# Designing a minibinder against an Oerskovia nucleotidyltransferase domain-containing protein

The target is a nucleotidyltransferase domain-containing protein from Oerskovia.

Target sequence: MSLDPRELLRLLGGARRHRTDPTDDAVAVAARASNPYVAASIGRTRVSPFTTDLDLRIYLPRLAAEQPGTIAEVVEAAAMAAWRSSSRHVDAINLDIVLDQRRPEDRLGDGRAMRVSPLEHALGPGVLFSWRRLTFPEAELVRRFGARPQERSR

Starting minibinder: SPKIIDEFSPEQFDAFVELFYEKKNKIINKLKEKYSDEDEIFDAVSEDQQEFFYAVFRAINKYREEVAAQ

Folding the sequences together gives this model.
């Protein structure tokens, strides 16, 4: 018998995004190297009762937004690099994008992730768009990039 | 080991989705009392609540993917 839907919502509301896994660093390095526009990246594995996902943030210069297809190409390259470098199975890659190269002196804290809906046309069906985060589900990752290297599944 | 949401019946899944949207709309409607612009409303949702929304969206999408794969 599965959990009561109300209890499941409570568990999701209490879930913490926390990983000290070294593969998060390797993923970040790979994503940063995937395309010259990627100025920085952060990767973190999120484990919940429902999924194991890779959360990826990439930082791009604002100039990337001047070419409509450029951000989509960068996103796809970063997702592919993260998919191939992950040391464990993930059910999806969740990605957000910060178009902010300004130093903290312009703003106190991190820049804001851009809205991702403008990328729907360029990235096409199979990628899910929600607010300021896009998601490559596992089936779409396999379709686009092939199966992950087997040596990491042992 | 199997994920918990895989054990939901279609009726339990529908109830889960309905409860989620009820909670989400309550939060969003409260923010609409202070903000009229959609971007301002979204930016006013706390990071913790945003992560909650994303976590539930992922669970919903995972369930639907597994059903579609049958």
């Amino acid at each position: 018998m599965s959990l009561d839907p109300r209890e499941l919502l409570r568990l999701l509301g209490g879930a913490r995004r926390h990983r000290t896994d070294p593969t998060d660093d390797a993923v970040a390095v790979a994503a940063r190297a995937s395309n010259p526009y990627v100025a920085a990246s952060i990767g973190r594995t999120r484990v919940s009762p429902f999924t194991t996902d890779l959360d990826l943030r990439i930082y791009l210069p604002r100039l990337a937004a001047e070419q409509p297809g450029t951000i989509a190409e960068v996103v796809e390259a970063a997702a592919m690099a993260a998919w191939r470098s992950s040391s464990r199975h993930v059910d999806a890659i969740n990605l957000d994008i910060v178009l902010d190269q300004r130093r903290p002196e312009d703003r106190l804290g991190d820049g804001r992730a851009m809205r991702v809906s403008p990328l729907e046309h360029a990235l096409g069906p199979g990628v899910l768009f929600s607010w300021r985060r896009l998601t490559f589900p596992e089936a779409e990752l396999v379709r686009r990039f092939g199966a992950r290297p087997q040596e990491r599944s042992r | 080991s199997p994920k918990i949401i895989d054990e939901f019946s279609p009726e339990q899944f529908d109830a889960f989705v309905e409860l989620f949207y009820e909670k989400k709309n309550k939060i969003i409607n409260k923010l609409k009392e202070k903000y009229s612009d959609e971007d301002e409303i979204f930016d006013a949702v706390s990071e913790d609540q945003q992560e909650f929304f994303y976590a539930v969206f992922r669970a919903i999408n995972k369930y639907r993917e597994e059903v579609a794969a049958q």

Every structure and effect described here is a computed prediction, and none has been confirmed by experiment.

## 1. L19F

Leu19, in the binder's first helix, rests against the target's Pro5 and Arg6. With phenylalanine there, the variant is predicted to bind far worse than the starting design. No reliable bound arrangement emerges, so the new contacts are unknown. A rigid aromatic ring may simply be too bulky for a spot where leucine lies against a target helix.

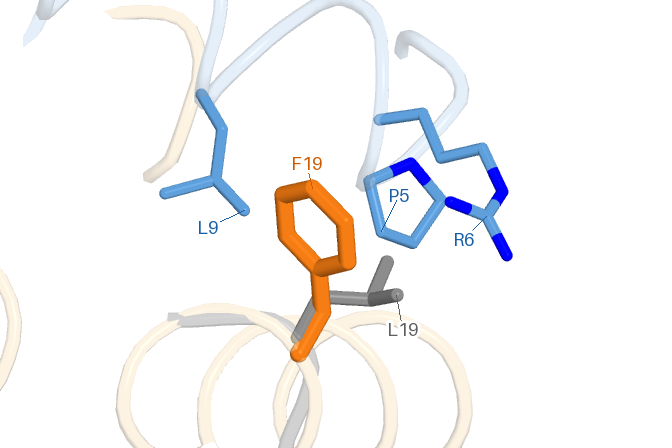
L19F beside the target's Pro5, Arg6 and Leu9, with the old side chain in gray, the new one in orange and target residues in blue. Only one of the repeated predictions is pictured each time, with dashes for its possible hydrogen bonds; some don't hold up in repeat predictions, and the text doesn't count them.

## 2. D43N

In the binder's second helix, Asp43 forms salt bridges with the target's Arg112 and Arg132 and also packs against Arg112. The calculation strongly disfavors the change to asparagine and cannot place this variant on the target with confidence. Asparagine is nearly the same size as aspartate but neutral, which suggests that the negative charge matters beside these arginines.

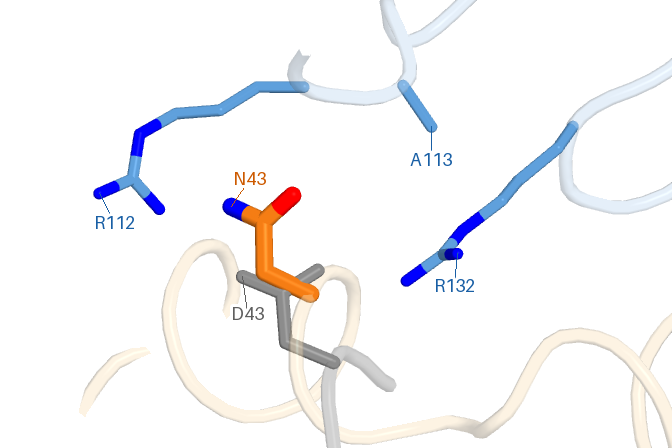
D43N with the target's Arg112, Ala113 and Arg132.

## 3. D43Y

The same aspartate, paired with the target's Arg112 and Arg132, now becomes tyrosine. This variant is expected to be a weaker binder than the starting design, though the drop is smaller than with asparagine. Tyr43 still packs on Arg112 but makes no salt bridges, while binder Ile28 gains contact with target Trp131 and binder Phe42 with target Arg115. The added packing may partly offset the missing charge, but neither neutral replacement matches aspartate.

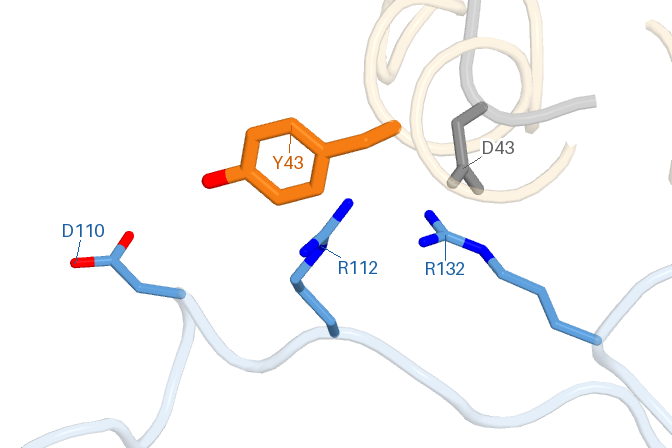
D43Y with the target's Asp110, Arg112 and Arg132.

## 4. L19V

Valine replaces Leu19, the first-helix residue that lies on the target's Pro5 and Arg6. The variant is predicted to bind much more weakly, and its position on the target is uncertain. Valine has a shorter reach than leucine, and its branching next to the backbone suits a helix less well. Taken with the phenylalanine result, this suggests that the site needs leucine's particular shape as well as its hydrophobicity.

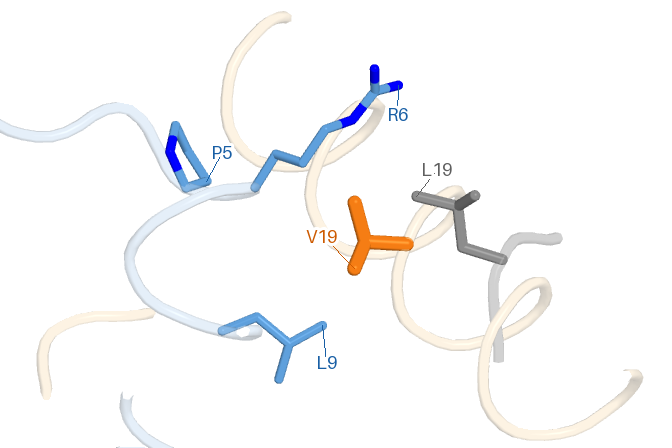
L19V beside the target's Pro5, Arg6 and Leu9.

## 5. E65K

Glu65, toward the end of the binder's third helix, touches the target's Pro137. Reversing its charge gives a variant that is predicted to bind worse, so the starting design remains the current lead.

Lys65 hydrogen-bonds to the backbone of target Pro125 instead. Near the binder's N-terminus, Pro2, Ile5 and Phe8 pick up contacts, but Asp43, Arg58 and Lys62 lose their packing on target Arg112, Asp53 and Thr51, respectively. The new hydrogen bond apparently does not pay for that wider rearrangement.

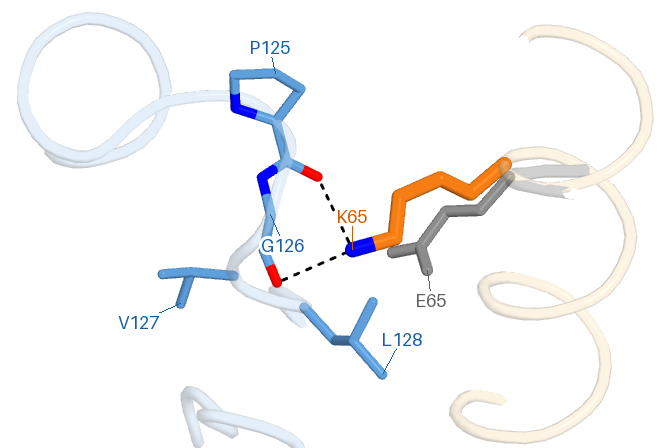
E65K near the target's Pro125, Gly126, Val127 and Leu128.

## 6. Y54F + A59F

Both mutations fall in the binder's third helix. Tyr54 packs on the target's Ser130 and Arg133 and hydrogen-bonds to the backbone of Arg132, while Ala59 touches only the target's Phe50. The double variant is predicted to bind more tightly and becomes the current lead.

Phe54 gives up the hydrogen bond and lies against target Arg46, Asn94 and Arg133. Phe59 keeps the contact with Phe50 and also reaches target Leu8 and Leu12, plausibly filling hydrophobic space that alanine left open. Elsewhere, binder Ser1 and Glu7 meet target Phe50 and binder Ile28 meets Trp131, while Ile4, Ala15 and Asp43 of the binder lose some packing. Because the mutations arrive together, neither can be credited alone.

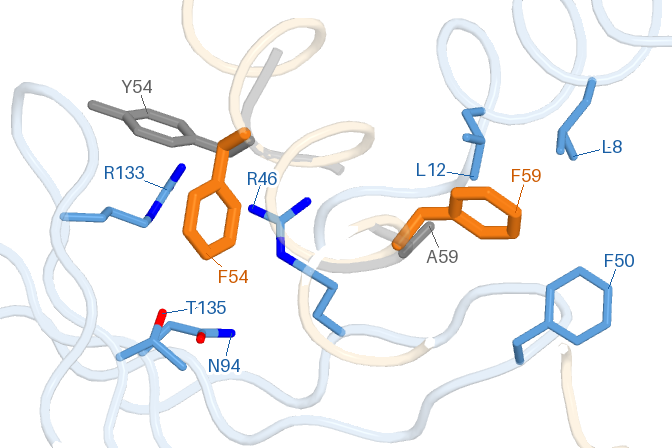
Y54F + A59F among the target's Leu8, Leu12, Arg46, Phe50, Asn94, Arg133 and Thr135.

## 7. D48N

Asp48 belongs to the binder's third helix and has no persistent contact with the target. Its amide counterpart is predicted to bind far worse than the current lead, with no dependable placement of the binder. The contacts do not explain this. The aspartate might support the binder's own fold or contribute a longer-range attraction to an arginine-rich target, but both are conjecture.

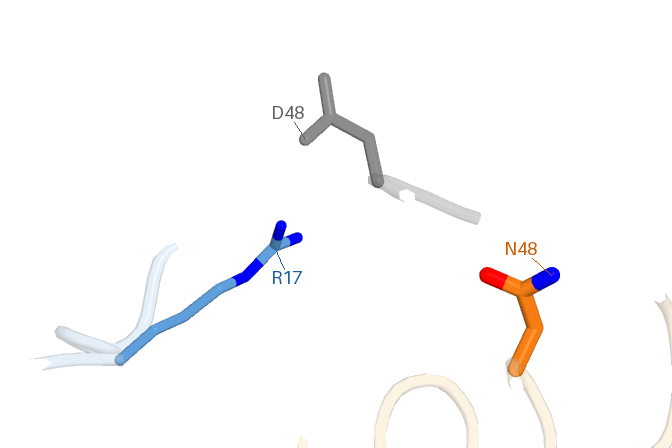
D48N and the target's Arg17.

## 8. F54I

Binder Phe54 lies against the target's Arg46, Asn94 and Arg133. Isoleucine in its place is strongly disfavored by the calculation. Of those partners, Ile54 retains only Arg133. Some contacts appear elsewhere, including a salt bridge from binder Glu47 to target Arg57, but the third helix loses its hydrogen bond to target Arg132 and packing on target Leu12 and Leu128. A flat ring probably spreads across these long polar side chains in a way that a compact, branched group cannot.

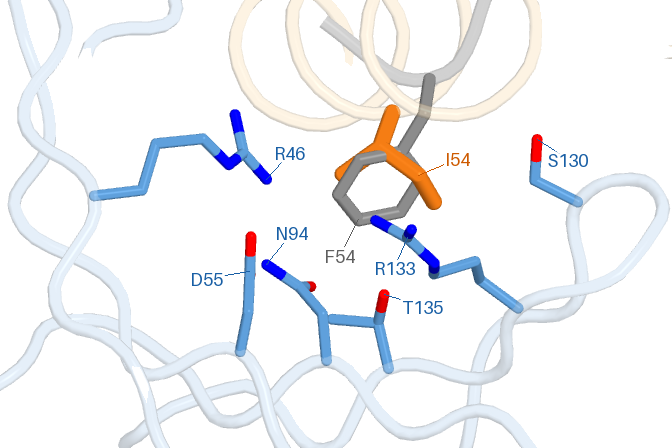
F54I with the target's Arg46, Asp55, Asn94, Ser130, Arg133 and Thr135.

## 9. E7Q

Glu7, in the binder's N-terminal loop, packs on the target's Phe50. With glutamine, the design is expected to be a stronger binder, and it takes over as the current lead, carrying Y54F + A59F with it.

Gln7 only grazes target Met1, Ser2 and Phe50. Binder Val56 gains packing on target Leu12, and binder Glu65 loses its contact with Pro137. A neutral side chain may be easier to accommodate at the edge of a hydrophobic patch, although such light contacts offer no firm explanation.

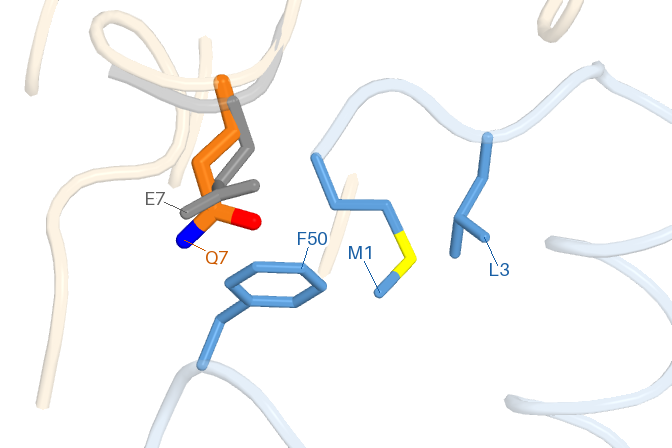
E7Q near the target's Met1, Leu3 and Phe50.

## 10. V67K

Val67 sits near the binder's C-terminus and makes no lasting contact with the target. The lysine variant is predicted to bind about as well as the current lead and is not carried forward. Lys67 also stays clear of the target, which probably explains why so different a side chain has so little effect.

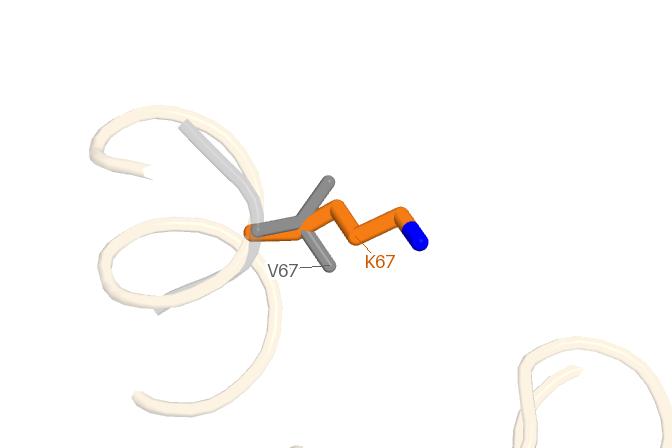
V67K, with no target residue near enough to be drawn.

## 11. F8W

From the binder's N-terminal loop, Phe8 contacts the target's Leu3, Leu8 and Phe50. The calculation is essentially indifferent to tryptophan here, and phenylalanine stays. Trp8 keeps the leucine contacts but loses Phe50, while binder Asp39 gains packing on target Arg115. Either aromatic ring seems able to cover this hydrophobic patch, with no evident reward for extra size.

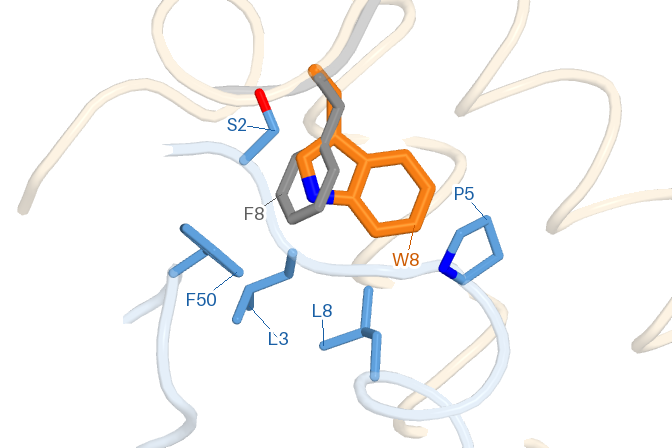
F8W with the target's Ser2, Leu3, Pro5, Leu8 and Phe50.

## 12. R58K

Arg58, in the binder's third helix, forms a salt bridge with the target's Asp53. Lysine preserves the charge, yet the variant is predicted to bind more weakly than the current lead.

Lys58 keeps the salt bridge and both packs on and hydrogen-bonds to target Asn94, and binder Glu51 and Ala55 gain contact with target Arg16. These contacts do not account for the decline. Arginine's broad, flat guanidinium group may fit against the target's strands better than lysine's small amino group does.

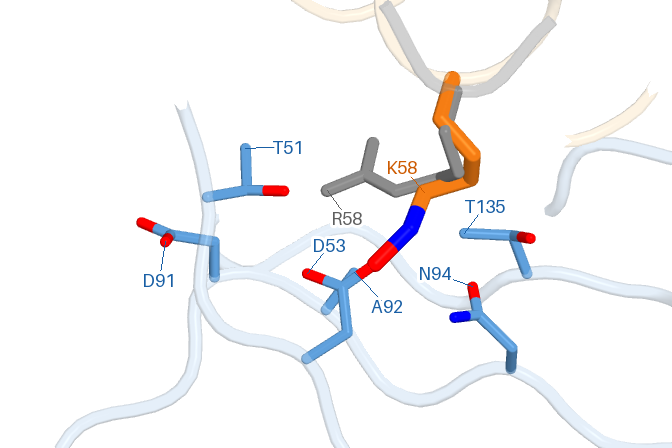
R58K among the target's Thr51, Asp53, Asp91, Ala92, Asn94 and Thr135.

## 13. F20Y

Phe20, in the binder's first helix, packs on the target's Leu9. Adding a hydroxyl to its ring is favored by the calculation, and this variant becomes the current lead, with the earlier accepted mutations retained.

Tyr20 packs on Leu9 just as phenylalanine did, and binder Glu51 gains packing on target Arg16. No hydrogen bond from the hydroxyl to the target appears, so the source of the gain is unclear. Tyrosine may suit a partly exposed position, keeping the ring contact while presenting a polar tip to water.

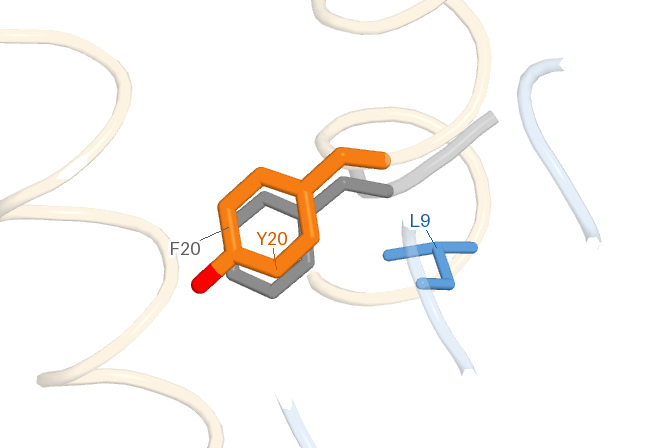
F20Y beside the target's Leu9.

## 14. R58P

In the current lead, binder Arg58 pairs with the target's Asp53 and also packs on Thr135. The proline variant is expected to be a much weaker binder.

Pro58 touches target Thr51 and Asp53 but cannot form the salt bridge. Binder Phe8, Phe52 and Phe54 lose their packing on target Leu3, Leu12 and Arg46, respectively, although new contacts include a salt bridge from binder Lys62 to target Glu138. Proline lacks the backbone NH needed in the middle of a helix, so it probably disturbs the third helix as well as removing the charge.

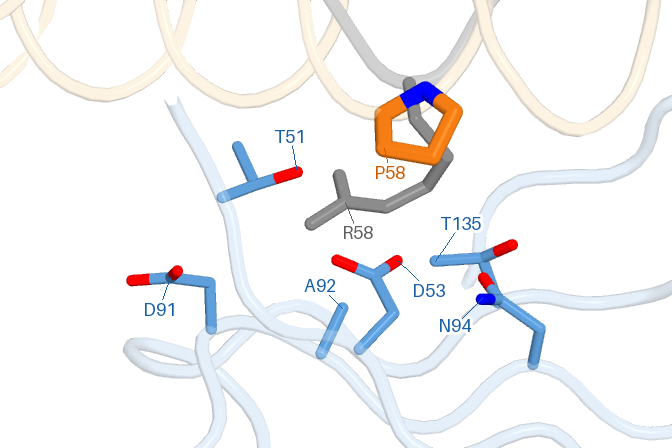
R58P among the target's Thr51, Asp53, Asp91, Ala92, Asn94 and Thr135.

## 15. K23F

Lys23, in the binder's first helix, packs on the target's Leu9 and sits close to the like-charged Arg6. Phenylalanine leaves predicted binding about the same, and the current lead is unchanged. Phe23 makes no consistent target contact. Relief from charge repulsion may be offset by the lost packing, or the position may simply contribute little.

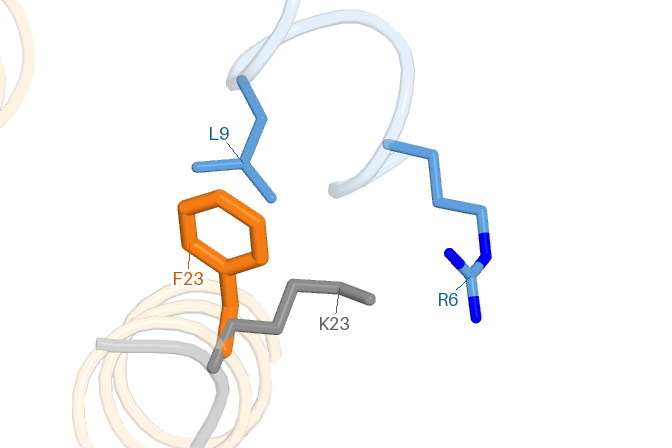
K23F near the target's Arg6 and Leu9.

## 16. I41Q + F54E

Ile41, in the binder's second helix, only brushes the target's Trp131, whereas binder Phe54 packs on target Arg46, Asn94 and Arg133. Together these mutations are predicted to make binding far worse.

Gln41 remains at the margin of Trp131. Glu54 hydrogen-bonds to target Ser130 and touches Arg133, but forms no salt bridge with the nearby arginines. The binder's second helix gains contacts with target Ala113, Met114 and Arg115, while its Asp39 and Asp43 lose their salt bridges to Arg132. Losing the ring at position 54 is the likelier cause, given the F54I result, though a contribution from I41Q cannot be excluded.

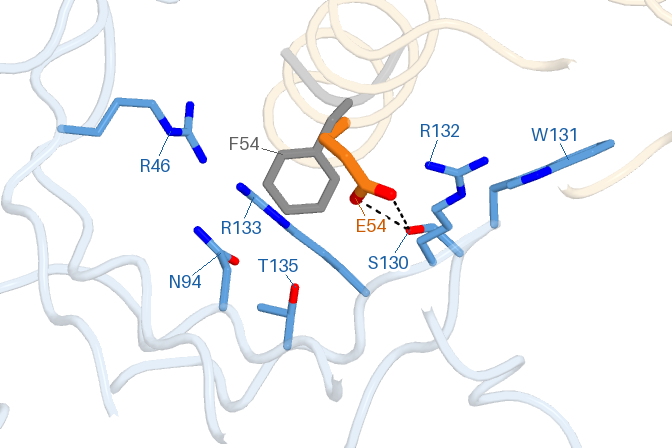
F54E with the target's Arg46, Asn94, Ser130, Trp131, Arg132, Arg133 and Thr135.

## 17. F16W

Phe16 extends from the binder's first helix onto the target's Pro5, Leu8, Leu9 and Leu12. With tryptophan, the design is predicted to bind about equally well, and the mutation is not kept.

Trp16 holds all of these partners except Leu9. Binder Leu19 and Tyr20 also lose Leu9 and binder Val56 loses Leu12, while binder Gln7 gains packing on target Phe50. The larger ring seems to be accommodated at the expense of its neighbors' contacts, leaving no net benefit.

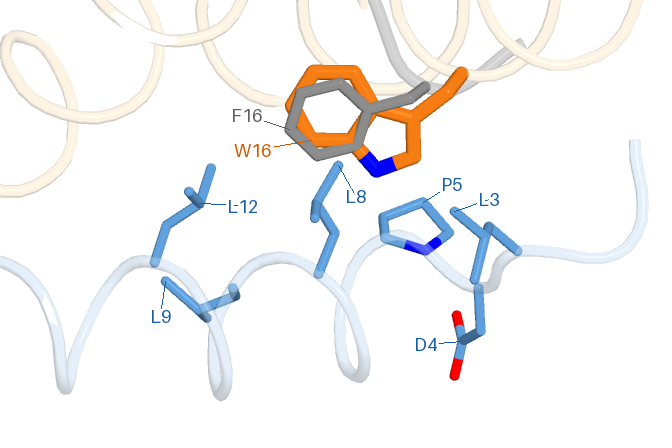
F16W with the target's Leu3, Asp4, Pro5, Leu8, Leu9 and Leu12.

## 18. S9R + E51Y

Ser9, in the binder's N-terminal loop, has no regular partner on the target. Glu51, in the third helix, forms salt bridges with target Arg46 and Arg133, packs on Arg16 and makes a backbone-mediated hydrogen bond with it. The calculation disfavors this pair of mutations relative to the current lead.

Arg9 likewise finds no partner. Tyr51 packs on target Arg17 and Arg46 and hydrogen-bonds to the Arg17 backbone, but the salt bridges are gone. Their loss is a plausible explanation, although neither mutation is tested alone and both make the binder more positive opposite an arginine-rich surface.

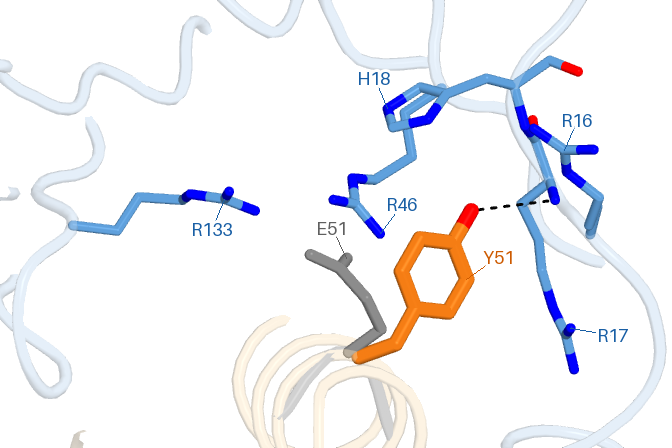
E51Y among the target's Arg16, Arg17, His18, Arg46 and Arg133.

## 19. Y20N

The ring of binder Tyr20 rests on the target's Leu9. Exchanging it for asparagine yields a variant predicted to bind much more weakly than the current lead.

Asn20 hardly reaches Leu9, and the binder shifts on the target. Its Phe8, Glu51 and Phe54 lose packing on target Phe50, Arg16 and Arg46, respectively. Since both phenylalanine and tyrosine maintain the Leu9 contact, the ring probably helps seat the binder, and a small polar group cannot stand in for it.

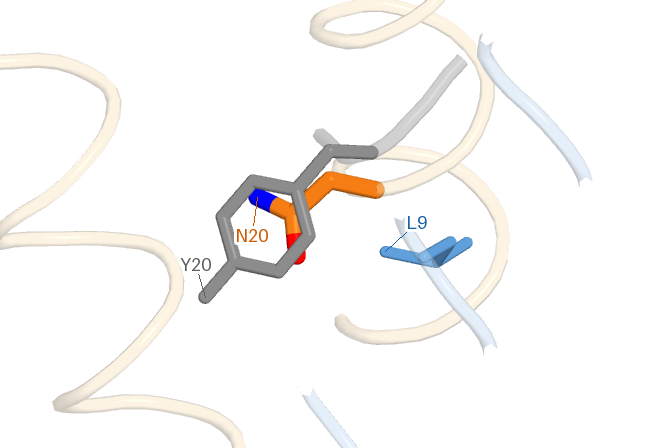
Y20N beside the target's Leu9.

## The final design and what the target wants

The best design is the variant from section 13, which carries E7Q + F20Y + Y54F + A59F. It is predicted to bind far better than the starting design, and its interface is modelled with confidence.

Final minibinder: SPKIIDQFSPEQFDAFVELYYEKKNKIINKLKEKYSDEDEIFDAVSEDQQEFFFAVFRFINKYREEVAAQ

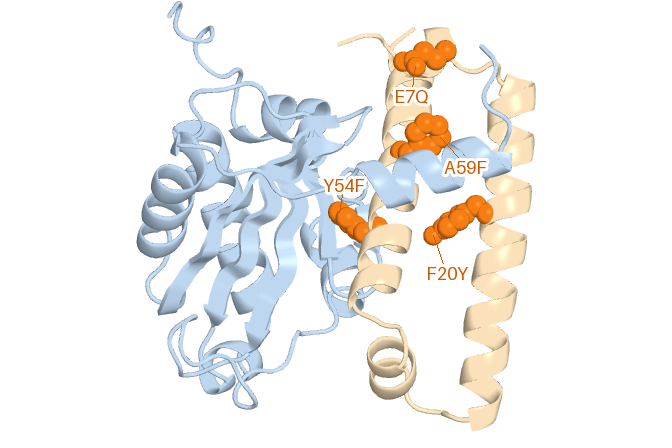
The final complex, with the target in pale blue, the binder in pale orange and the side chains that differ from the start as orange spheres.

The predictions favor close hydrophobic coverage of the target's Leu3, Pro5, Leu8, Leu9, Leu12 and Phe50. The binder supplies it through Phe8, Phe16, Leu19, Tyr20, Phe52, Val56 and Phe59. Position 19 does best with leucine, and position 20 with an aromatic ring, preferably tyrosine. Tryptophan is tolerated at 8 and 16 but adds nothing, and neutral glutamine is preferred to glutamate at 7. Phenylalanines at 54 and 59 are favored as a pair, with the ring at 54 lying across the target's Arg46, Asn94 and Arg133.

Around this packing, the predictions favor complementary charges. Binder Asp37, Glu38, Asp39 and Asp43 face the target's cluster of Arg112, Arg115 and Arg132, and binder Glu51 pairs with target Arg46 and Arg133. Binder Arg58 and Lys62 meet target Asp53 and Asp91, with arginine preferred to lysine at 58. Of these charged positions, only 43 and 58 are tested by single mutations.

The calculations argue against neutralizing binder Asp43 or Asp48, even though Asp48 has no steady target partner, and against lysine at 65. They also disfavor phenylalanine or valine at 19, proline at 58, and giving up the ring at 20 or 54.